# Designing a nanobody against a bacterial N-acetyltransferase domain-containing protein

Target sequence: MEVQIEPYGAQHLDAVIQLSLRAWTPVFESIQNTMDAEVYRAFYPAGWRISQQKAVEAVCTAEDTHVWVAIDAESPVGFIAVKLHSEDNMGEIYMVAVDPDVQGQGIGSVLIEFALSWMKESGMSVAMVETGGDPGHASARRTYEKAGFGLLPIARYFKKL

Starting nanobody: EVQLLESGGGLVQPGGSLRLSCAASGRTFSINSMGWFRQAPGKGREFVATIHLKVNALYYGDSVKGRFTISRDNSKNTAYLQMNSLRAEDTAVYYCAANTGEYFIGSRPENVDYWGQGTQVTVSS

Structure prediction before any mutation:
């Protein structure tokens, strides 16, 4: 399989949203099973798919976010979104997803490698990514560890008011 | 160590085509990406294209996208640059580049691990 990495353009939006919904399905199943149900409903009152679509749209249109797509035969099969925190000389992988239909072929690692190179060329000296500690994020954790990220363990607690 | 040997440069008329080759030798199993830069007289080295050898992921510089194609031989550590619709501004010394790390060859020459010696491409009527 041959992929071309390109800057995101508006013509990619619908495909990026759809691949994101497919890629994040098991992640949101894991979050729903891990997070307190009242907190989950407070965050996703109309369901996670609407929230995810809005989040992806916001990321792809934000001026402070740099987005690239991986293209196979003119179809987006993955994307990566990066934010630069120039005051800290730190680049952040904000979102990354690969279409489940083509997972296991190294596309996610390639997108991460591309983003890390781009961050370094942009003057960043540190790269950061956040992912969950729940079972649904186990694959993501392994991917980042393989790419050389070192773990700083973080706990996030919620309370319904 | 890795050694890179370019070939295929020459003189061509505007609108013409050339195919450059870059053969890698030495510790080639450690090469993760190959690519091409070019340097016109009085200018710095400009990124042209890169290919990730493990996954065949491609990335092109804006000035050549749609006209140039990077590829590789599946069984060899050889990268190719097919240059179509050549213009006078494509005149430059073309350098093969390779990285042994896990990163793409990016747009900055200082991040390249290995360079070839270059091959001249001249587009002139």

The site on this N-acetyltransferase domain-containing protein combines an N-terminal strand, including V3 to I5, with a helix carrying hydrophobic V110 and F114 and charged E113, K120 and E121. At the start, the binder's CDR2 loop forms backbone hydrogen bonds with the strand and also touches the helix, while CDR3 lies mainly along the helix. Numbering is sequential along each chain and follows no antibody scheme.

Every structure and outcome here comes from computation, and none from measurement. Each step is compared with the running best, initially the starting nanobody, and its changes are kept only if it ranks better.

## 1. F104Y and G106D

With F104Y and G106D, the design ranks worse. Binder F104 in CDR3 rests against target I5, V110, E113 and F114, while binder G106 only grazes target S117 and E121. The variant has no reliable pose, so explanations are inferences: a hydroxyl may suit the largely hydrophobic patch poorly, and aspartate may be repelled by target E121.

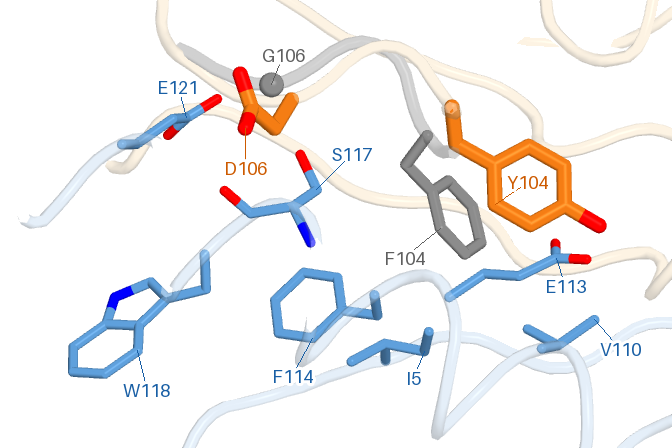
F104Y and G106D on the earlier pose near target I5, V110, F114 and E121, with old side chains gray, new ones orange and target residues blue. Each close-up shows one of several predicted models, with close polar atoms joined by dashes; only those that persist from model to model count as bonds in the text.

## 2. Y59L, Y103R and S107T

Combining Y59L, Y103R and S107T reduces predicted binding. In the running best, Y59 of CDR2 covers target I5 and F114, Y103 leans on target E113, and S107 hydrogen-bonds to target E121. Arginine beside a glutamate looks attractive, but the variant cannot be placed well enough to show a salt bridge. Losing the ring at binder position 59 is one possible cost.

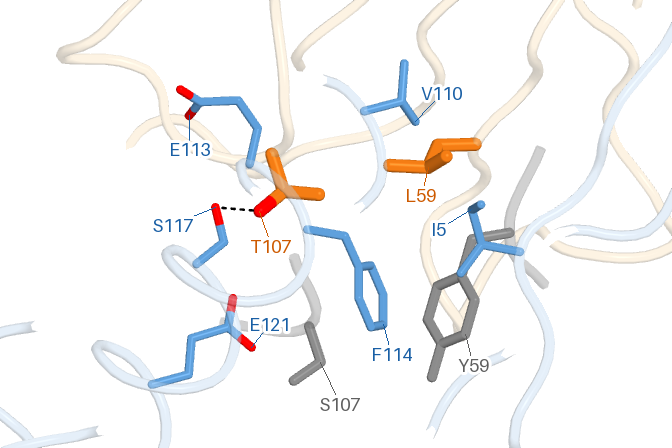
Y59L and S107T with target I5, F114, S117 and E121.

## 3. L58D and R108T

The L58D and R108T variant scores below the running best. Binder L58 touches target E2 and pairs its backbone with target V3 and I5, while binder R108 hydrogen-bonds to the backbone of target E121. The new contacts are uncertain, but both changes make the binder more negative near a target glutamate, which is plausibly unfavorable.

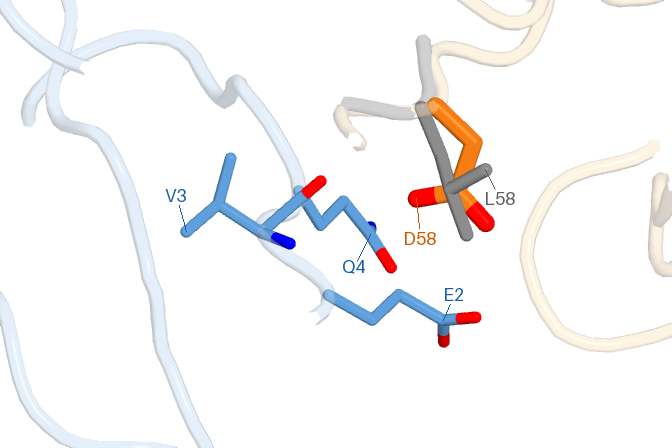
L58D laid onto the earlier pose beside target E2, V3 and Q4.

## 4. F104L, R108L and N111D

F104L, R108L and N111D together are expected to give a weaker binder. They remove the ring lying on target I5, V110 and F114 and the arginine bonded to target E121, and add an acid where binder N111 brushes target K120 and E121. No dependable pose emerges, though leucine may cover the hydrophobic patch less fully than phenylalanine.

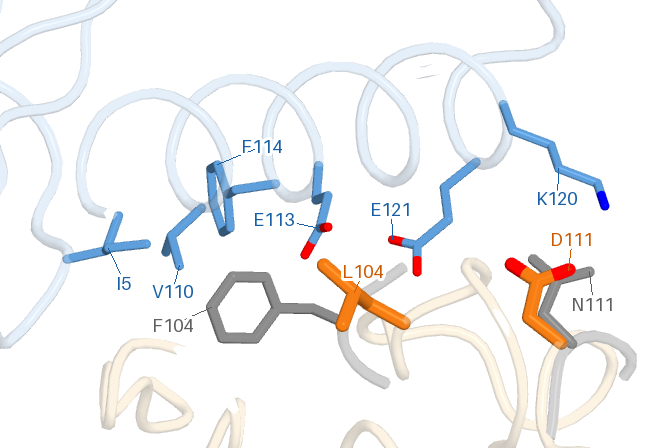
F104L and N111D on the earlier pose, with target I5, V110, F114, K120 and E121.

## 5. L58S, F104A and R108Y

Predicted binding is reduced by L58S, F104A and R108Y. Serine could in principle keep the backbone bonds of binder L58 to the target strand, but alanine offers little to target I5, V110 and F114, and tyrosine may lose the bond to target E121. With the pose unresolved, these costs remain conjecture.

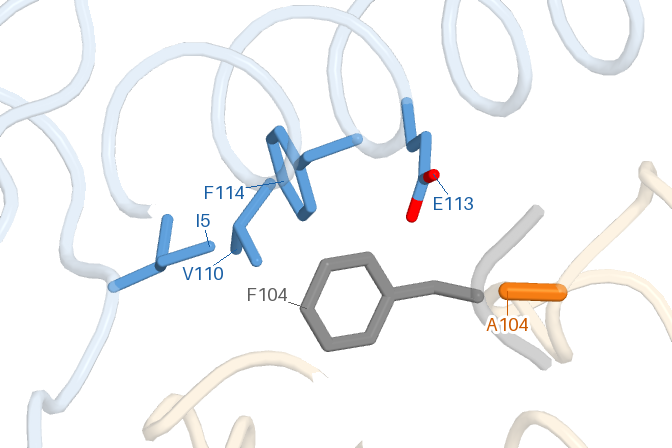
F104A laid onto the earlier pose among target I5, V110, E113 and F114.

## 6. N56S, F104G and S107V

The design carrying N56S, F104G and S107V ranks worse. Beforehand, binder N56 touches target E2 and shares a backbone hydrogen bond with target V3. Glycine removes the whole side chain facing the hydrophobic patch, and valine lacks the hydroxyl that binder S107 offers target E121. Either loss could matter, but there is no trustworthy pose to inspect.

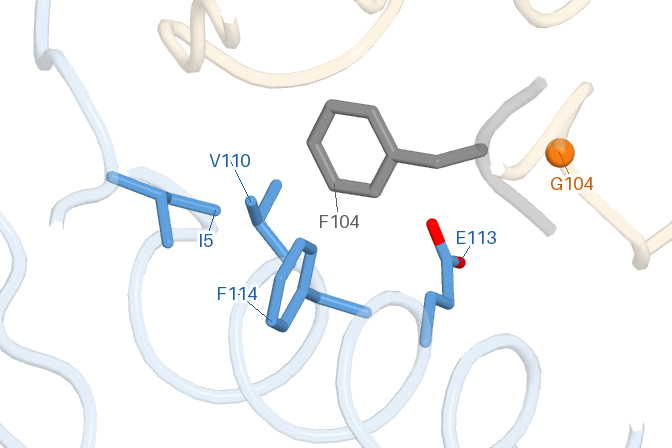
F104G on the earlier pose, facing target I5, V110, E113 and F114.

## 7. Y59F and Y103E

Y59F with Y103E scores below the running best. Phenylalanine keeps the ring that meets target I5 and F114, dropping only the hydroxyl, whereas glutamate brings a like charge toward target E113. Repulsion is a reasonable guess, but the variant's placement is uncertain and the hydroxyl may also count.

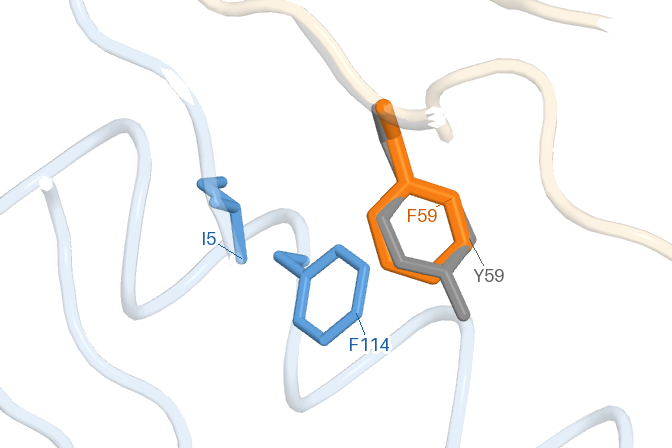
Y59F laid onto the earlier pose next to target I5 and F114.

## 8. Y59R and S107R

After Y59R and S107R, the nanobody is expected to be a weaker binder. Arginine at binder position 107 might pair with target E121, as serine's replacement, but no settled pose supports this. At binder position 59, a charge replaces a ring lying against target I5 and F114, probably a poor match for that nonpolar surface.

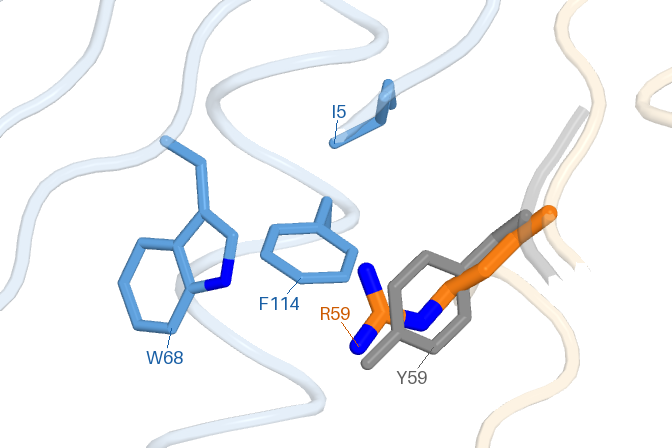
Y59R with target I5, W68 and F114.

## 9. A57T, L58M and N111D

A57T, L58M and N111D leave predicted binding reduced. Binder A57 touches target V110 and sits between the residues that pair with the target strand, so a branched threonine might crowd it. Methionine alters the side chain beside target E2, and aspartate adds charge near target K120 and E121. The new contacts are unresolved, and no change can be singled out.

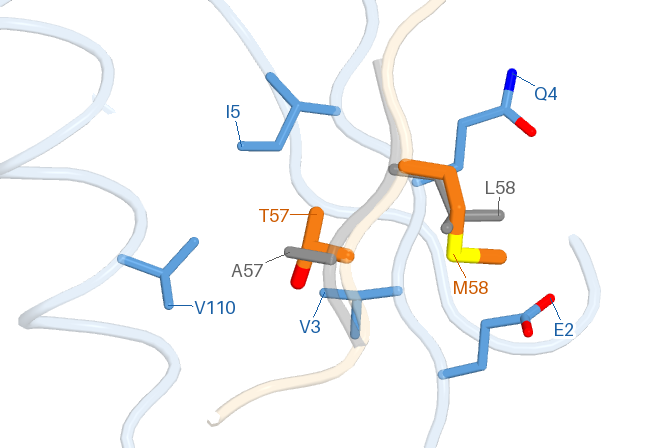
L58M and A57T on the earlier pose, with target E2 to I5 and V110.

## 10. Y103G and I105F

With Y103G and I105F, the design ranks far better and becomes the running best. Binder I105 had no steady contact, but F105 lies against target E113 and F114. Binder G103 only skims target E113, where the tyrosine had rested. Meanwhile, binder F104 leaves target I5, V110 and F114, and binder V55 gains contact with target I107.

CDR3 thus appears to rearrange, presenting a different ring to the helix. Glycine's flexibility may permit the shift, but neither change is tested alone. Both are carried forward.

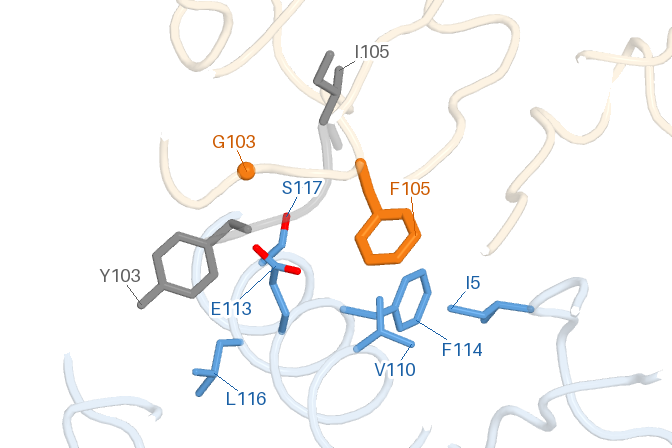
I105F and Y103G with target I5, V110, E113 and F114.

## 11. Y59Q and F104W

The Y59Q and F104W variant scores far below the new running best. Glutamine replaces the ring on target I5 and F114 with a polar amide, a likely cost. Binder F104 now has no steady contact, yet a bulky tryptophan might still disturb the loop. No reliable pose is available to separate these ideas.

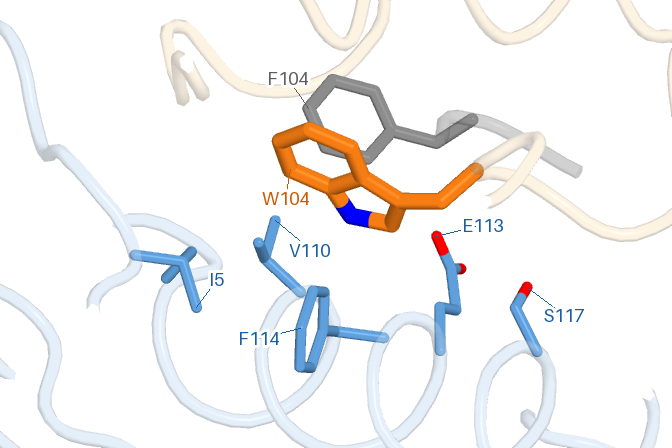
F104W with target I5, V110, E113, F114 and S117.

## 12. H52R and F104L

H52R and F104L sharply reduce predicted binding. Binder H52 in CDR2 sits against target V110, where a long, charged arginine may fit badly despite nearby target E113. The variant's pose is uncertain, and since binder F104 has no steady partner, the contacts say little about the leucine.

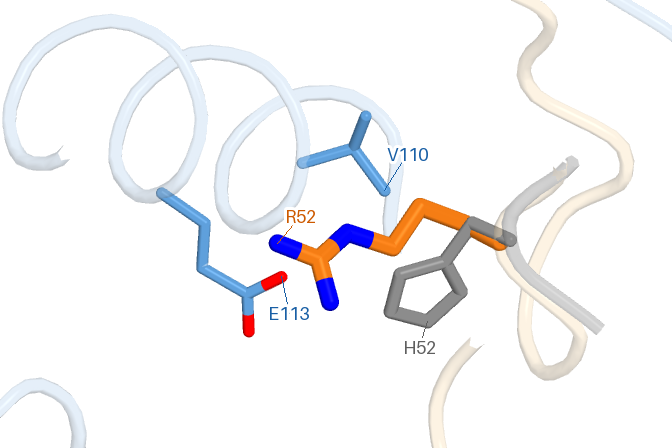
H52R beside target V110 and E113.

## 13. A57P and N111Y

Pairing A57P with N111Y gives a design that ranks far worse. Proline replaces the alanine on target V110 and restricts the backbone, which could distort the neighboring strand pairing. Tyrosine adds bulk where binder N111 lightly touches target K120 and E121. Neither effect can be checked, as the complex is poorly defined.

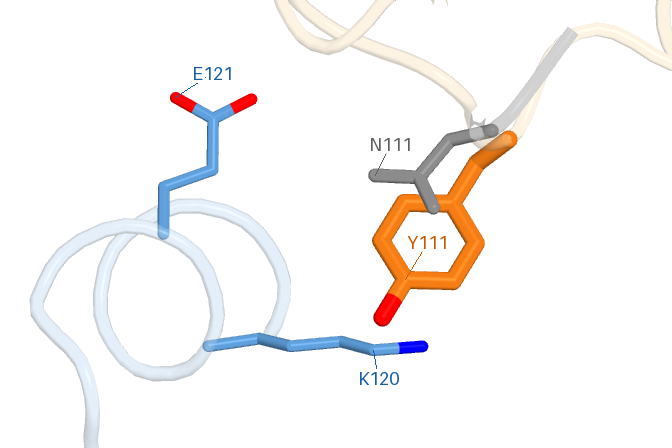
N111Y laid onto the earlier pose near target K120 and E121.

## 14. F105P and S107I

F105P and S107I are expected to make a much weaker binder. Proline removes the ring on target E113 and F114 and constrains CDR3. Binder S107 by now only brushes target S117 and E121, so proline is the likelier cause, although this is an inference without a dependable pose.

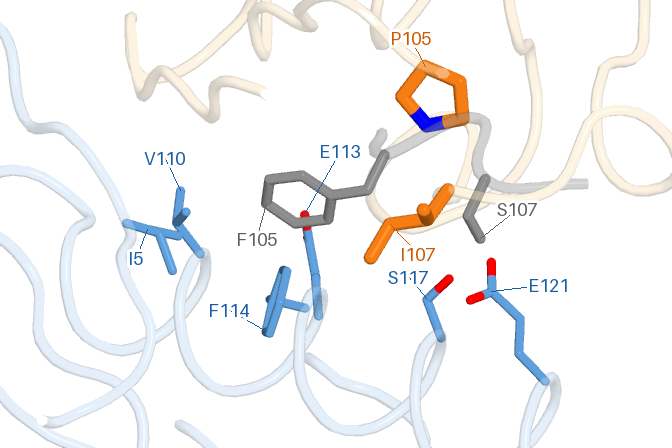
F105P and S107I with target E113, F114, S117 and E121.

## 15. V55A and S107N

With V55A and S107N, predicted binding is greatly reduced. Binder V55 nestles against target G106, I107 and V110 at the start of the helix, and alanine may be too short to fill that space. Asparagine alters a marginal contact with target S117 and E121, but with the pose unresolved it cannot be excluded.

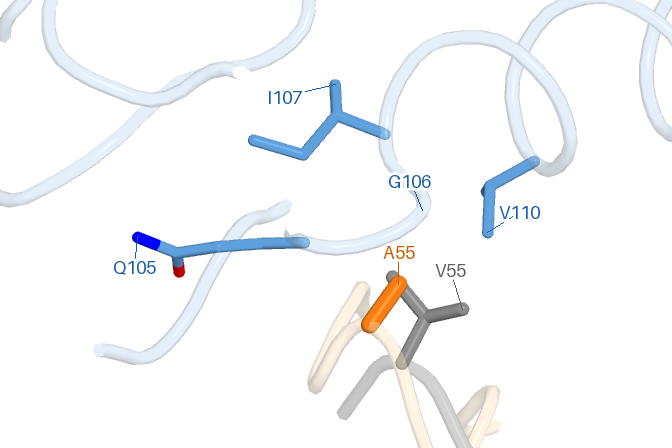
V55A with target Q105, G106, I107 and V110.

## 16. F104L, R108L and N111D

F104L, R108L and N111D, the changes from step 4, now leave predicted binding about unchanged and are not kept. Binder L104 reaches target L116 and S117, where phenylalanine had no steady contact. Binder L108 touches target K120 and E121 without the former hydrogen bond to E121, and D111 turns a glancing contact into a salt bridge with target K120.

New contacts therefore need not raise the ranking. The contrast with step 4 suggests that these changes are tolerated once binder position 104 no longer has to cover the hydrophobic patch.

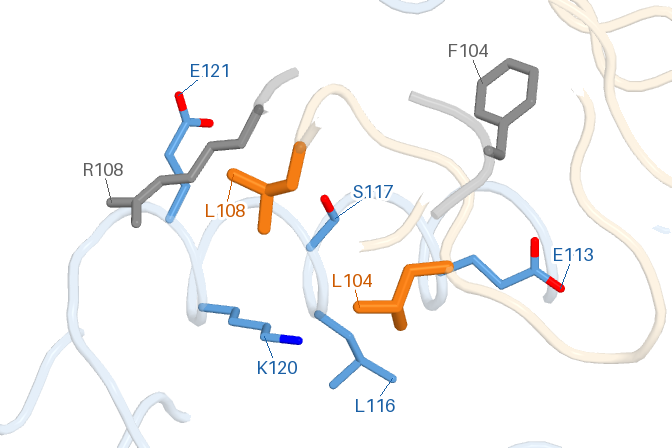
R108L and F104L with target L116, S117, K120 and E121.

## 17. F104L, N111D and V112Y

The design with F104L, N111D and V112Y scores far above the running best and replaces it. Binder L104 now rests on target E113, L116 and S117, and D111 hydrogen-bonds to target S117. Binder F105 gains contact with target V110, and its backbone bonds to target E113 and the backbone of F114. Binder R108 loses its backbone bond to target E121.

This differs from step 16 only in keeping R108 and adding V112Y, so either or both may account for the gap. Binder position 112 has no steady contact before or after, so contacts do not explain its role.

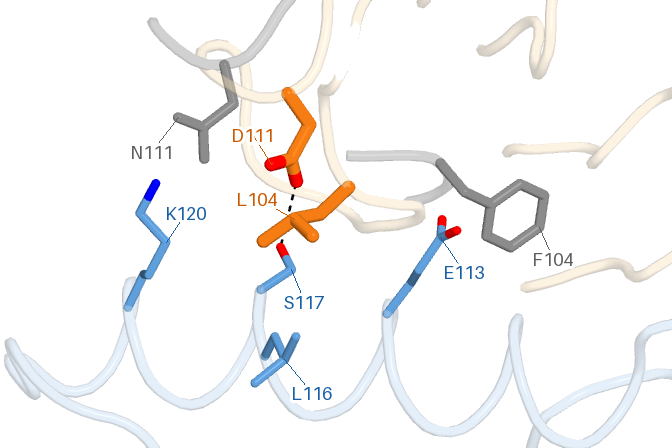
F104L and N111D, with the old binder laid onto the new pose, near target E113, L116, S117 and K120.

## What this target wants from a binder

The overall best comes from step 17. It carries Y103G, F104L, I105F, N111D and V112Y, ranks far better than the start, and has a confidently predicted interface.

Final nanobody: EVQLLESGGGLVQPGGSLRLSCAASGRTFSINSMGWFRQAPGKGREFVATIHLKVNALYYGDSVKGRFTISRDNSKNTAYLQMNSLRAEDTAVYYCAANTGEGLFGSRPEDYDYWGQGTQVTVSS

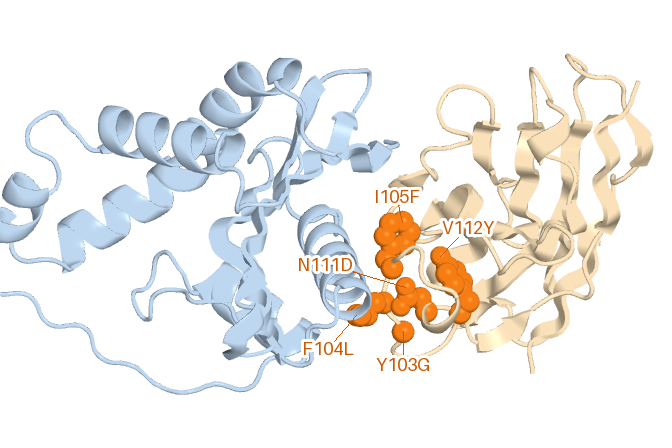
The whole final complex, with the target pale blue, the binder pale orange and side chains that differ from the start as orange spheres.

The predictions favor a CDR2 that pairs with target V3 and I5 through the backbones of N56 and L58. Around it, they favor keeping binder H52 and hydrophobic V55 against target V110, a small A57, and aromatic Y59 on target I5 and F114. Every variant with a CDR2 change ranks worse, though each also alters CDR3.

In CDR3, they favor flexible G103 together with aromatic F105 on target I5, V110 and F114, and aliphatic L104 beside target L116. Polar side chains suit the far end of the helix, where binder R108 and D111 both hydrogen-bond to target S117, although R108 lies close to the like charge of target K120.

The patterns to avoid, inferred from combined changes, are stripping nonpolar cover from the hydrophobic patch, placing charged or polar groups on it, adding acids at binder positions 58, 103 or 106 near target glutamates, and putting proline at binder positions 57 or 105.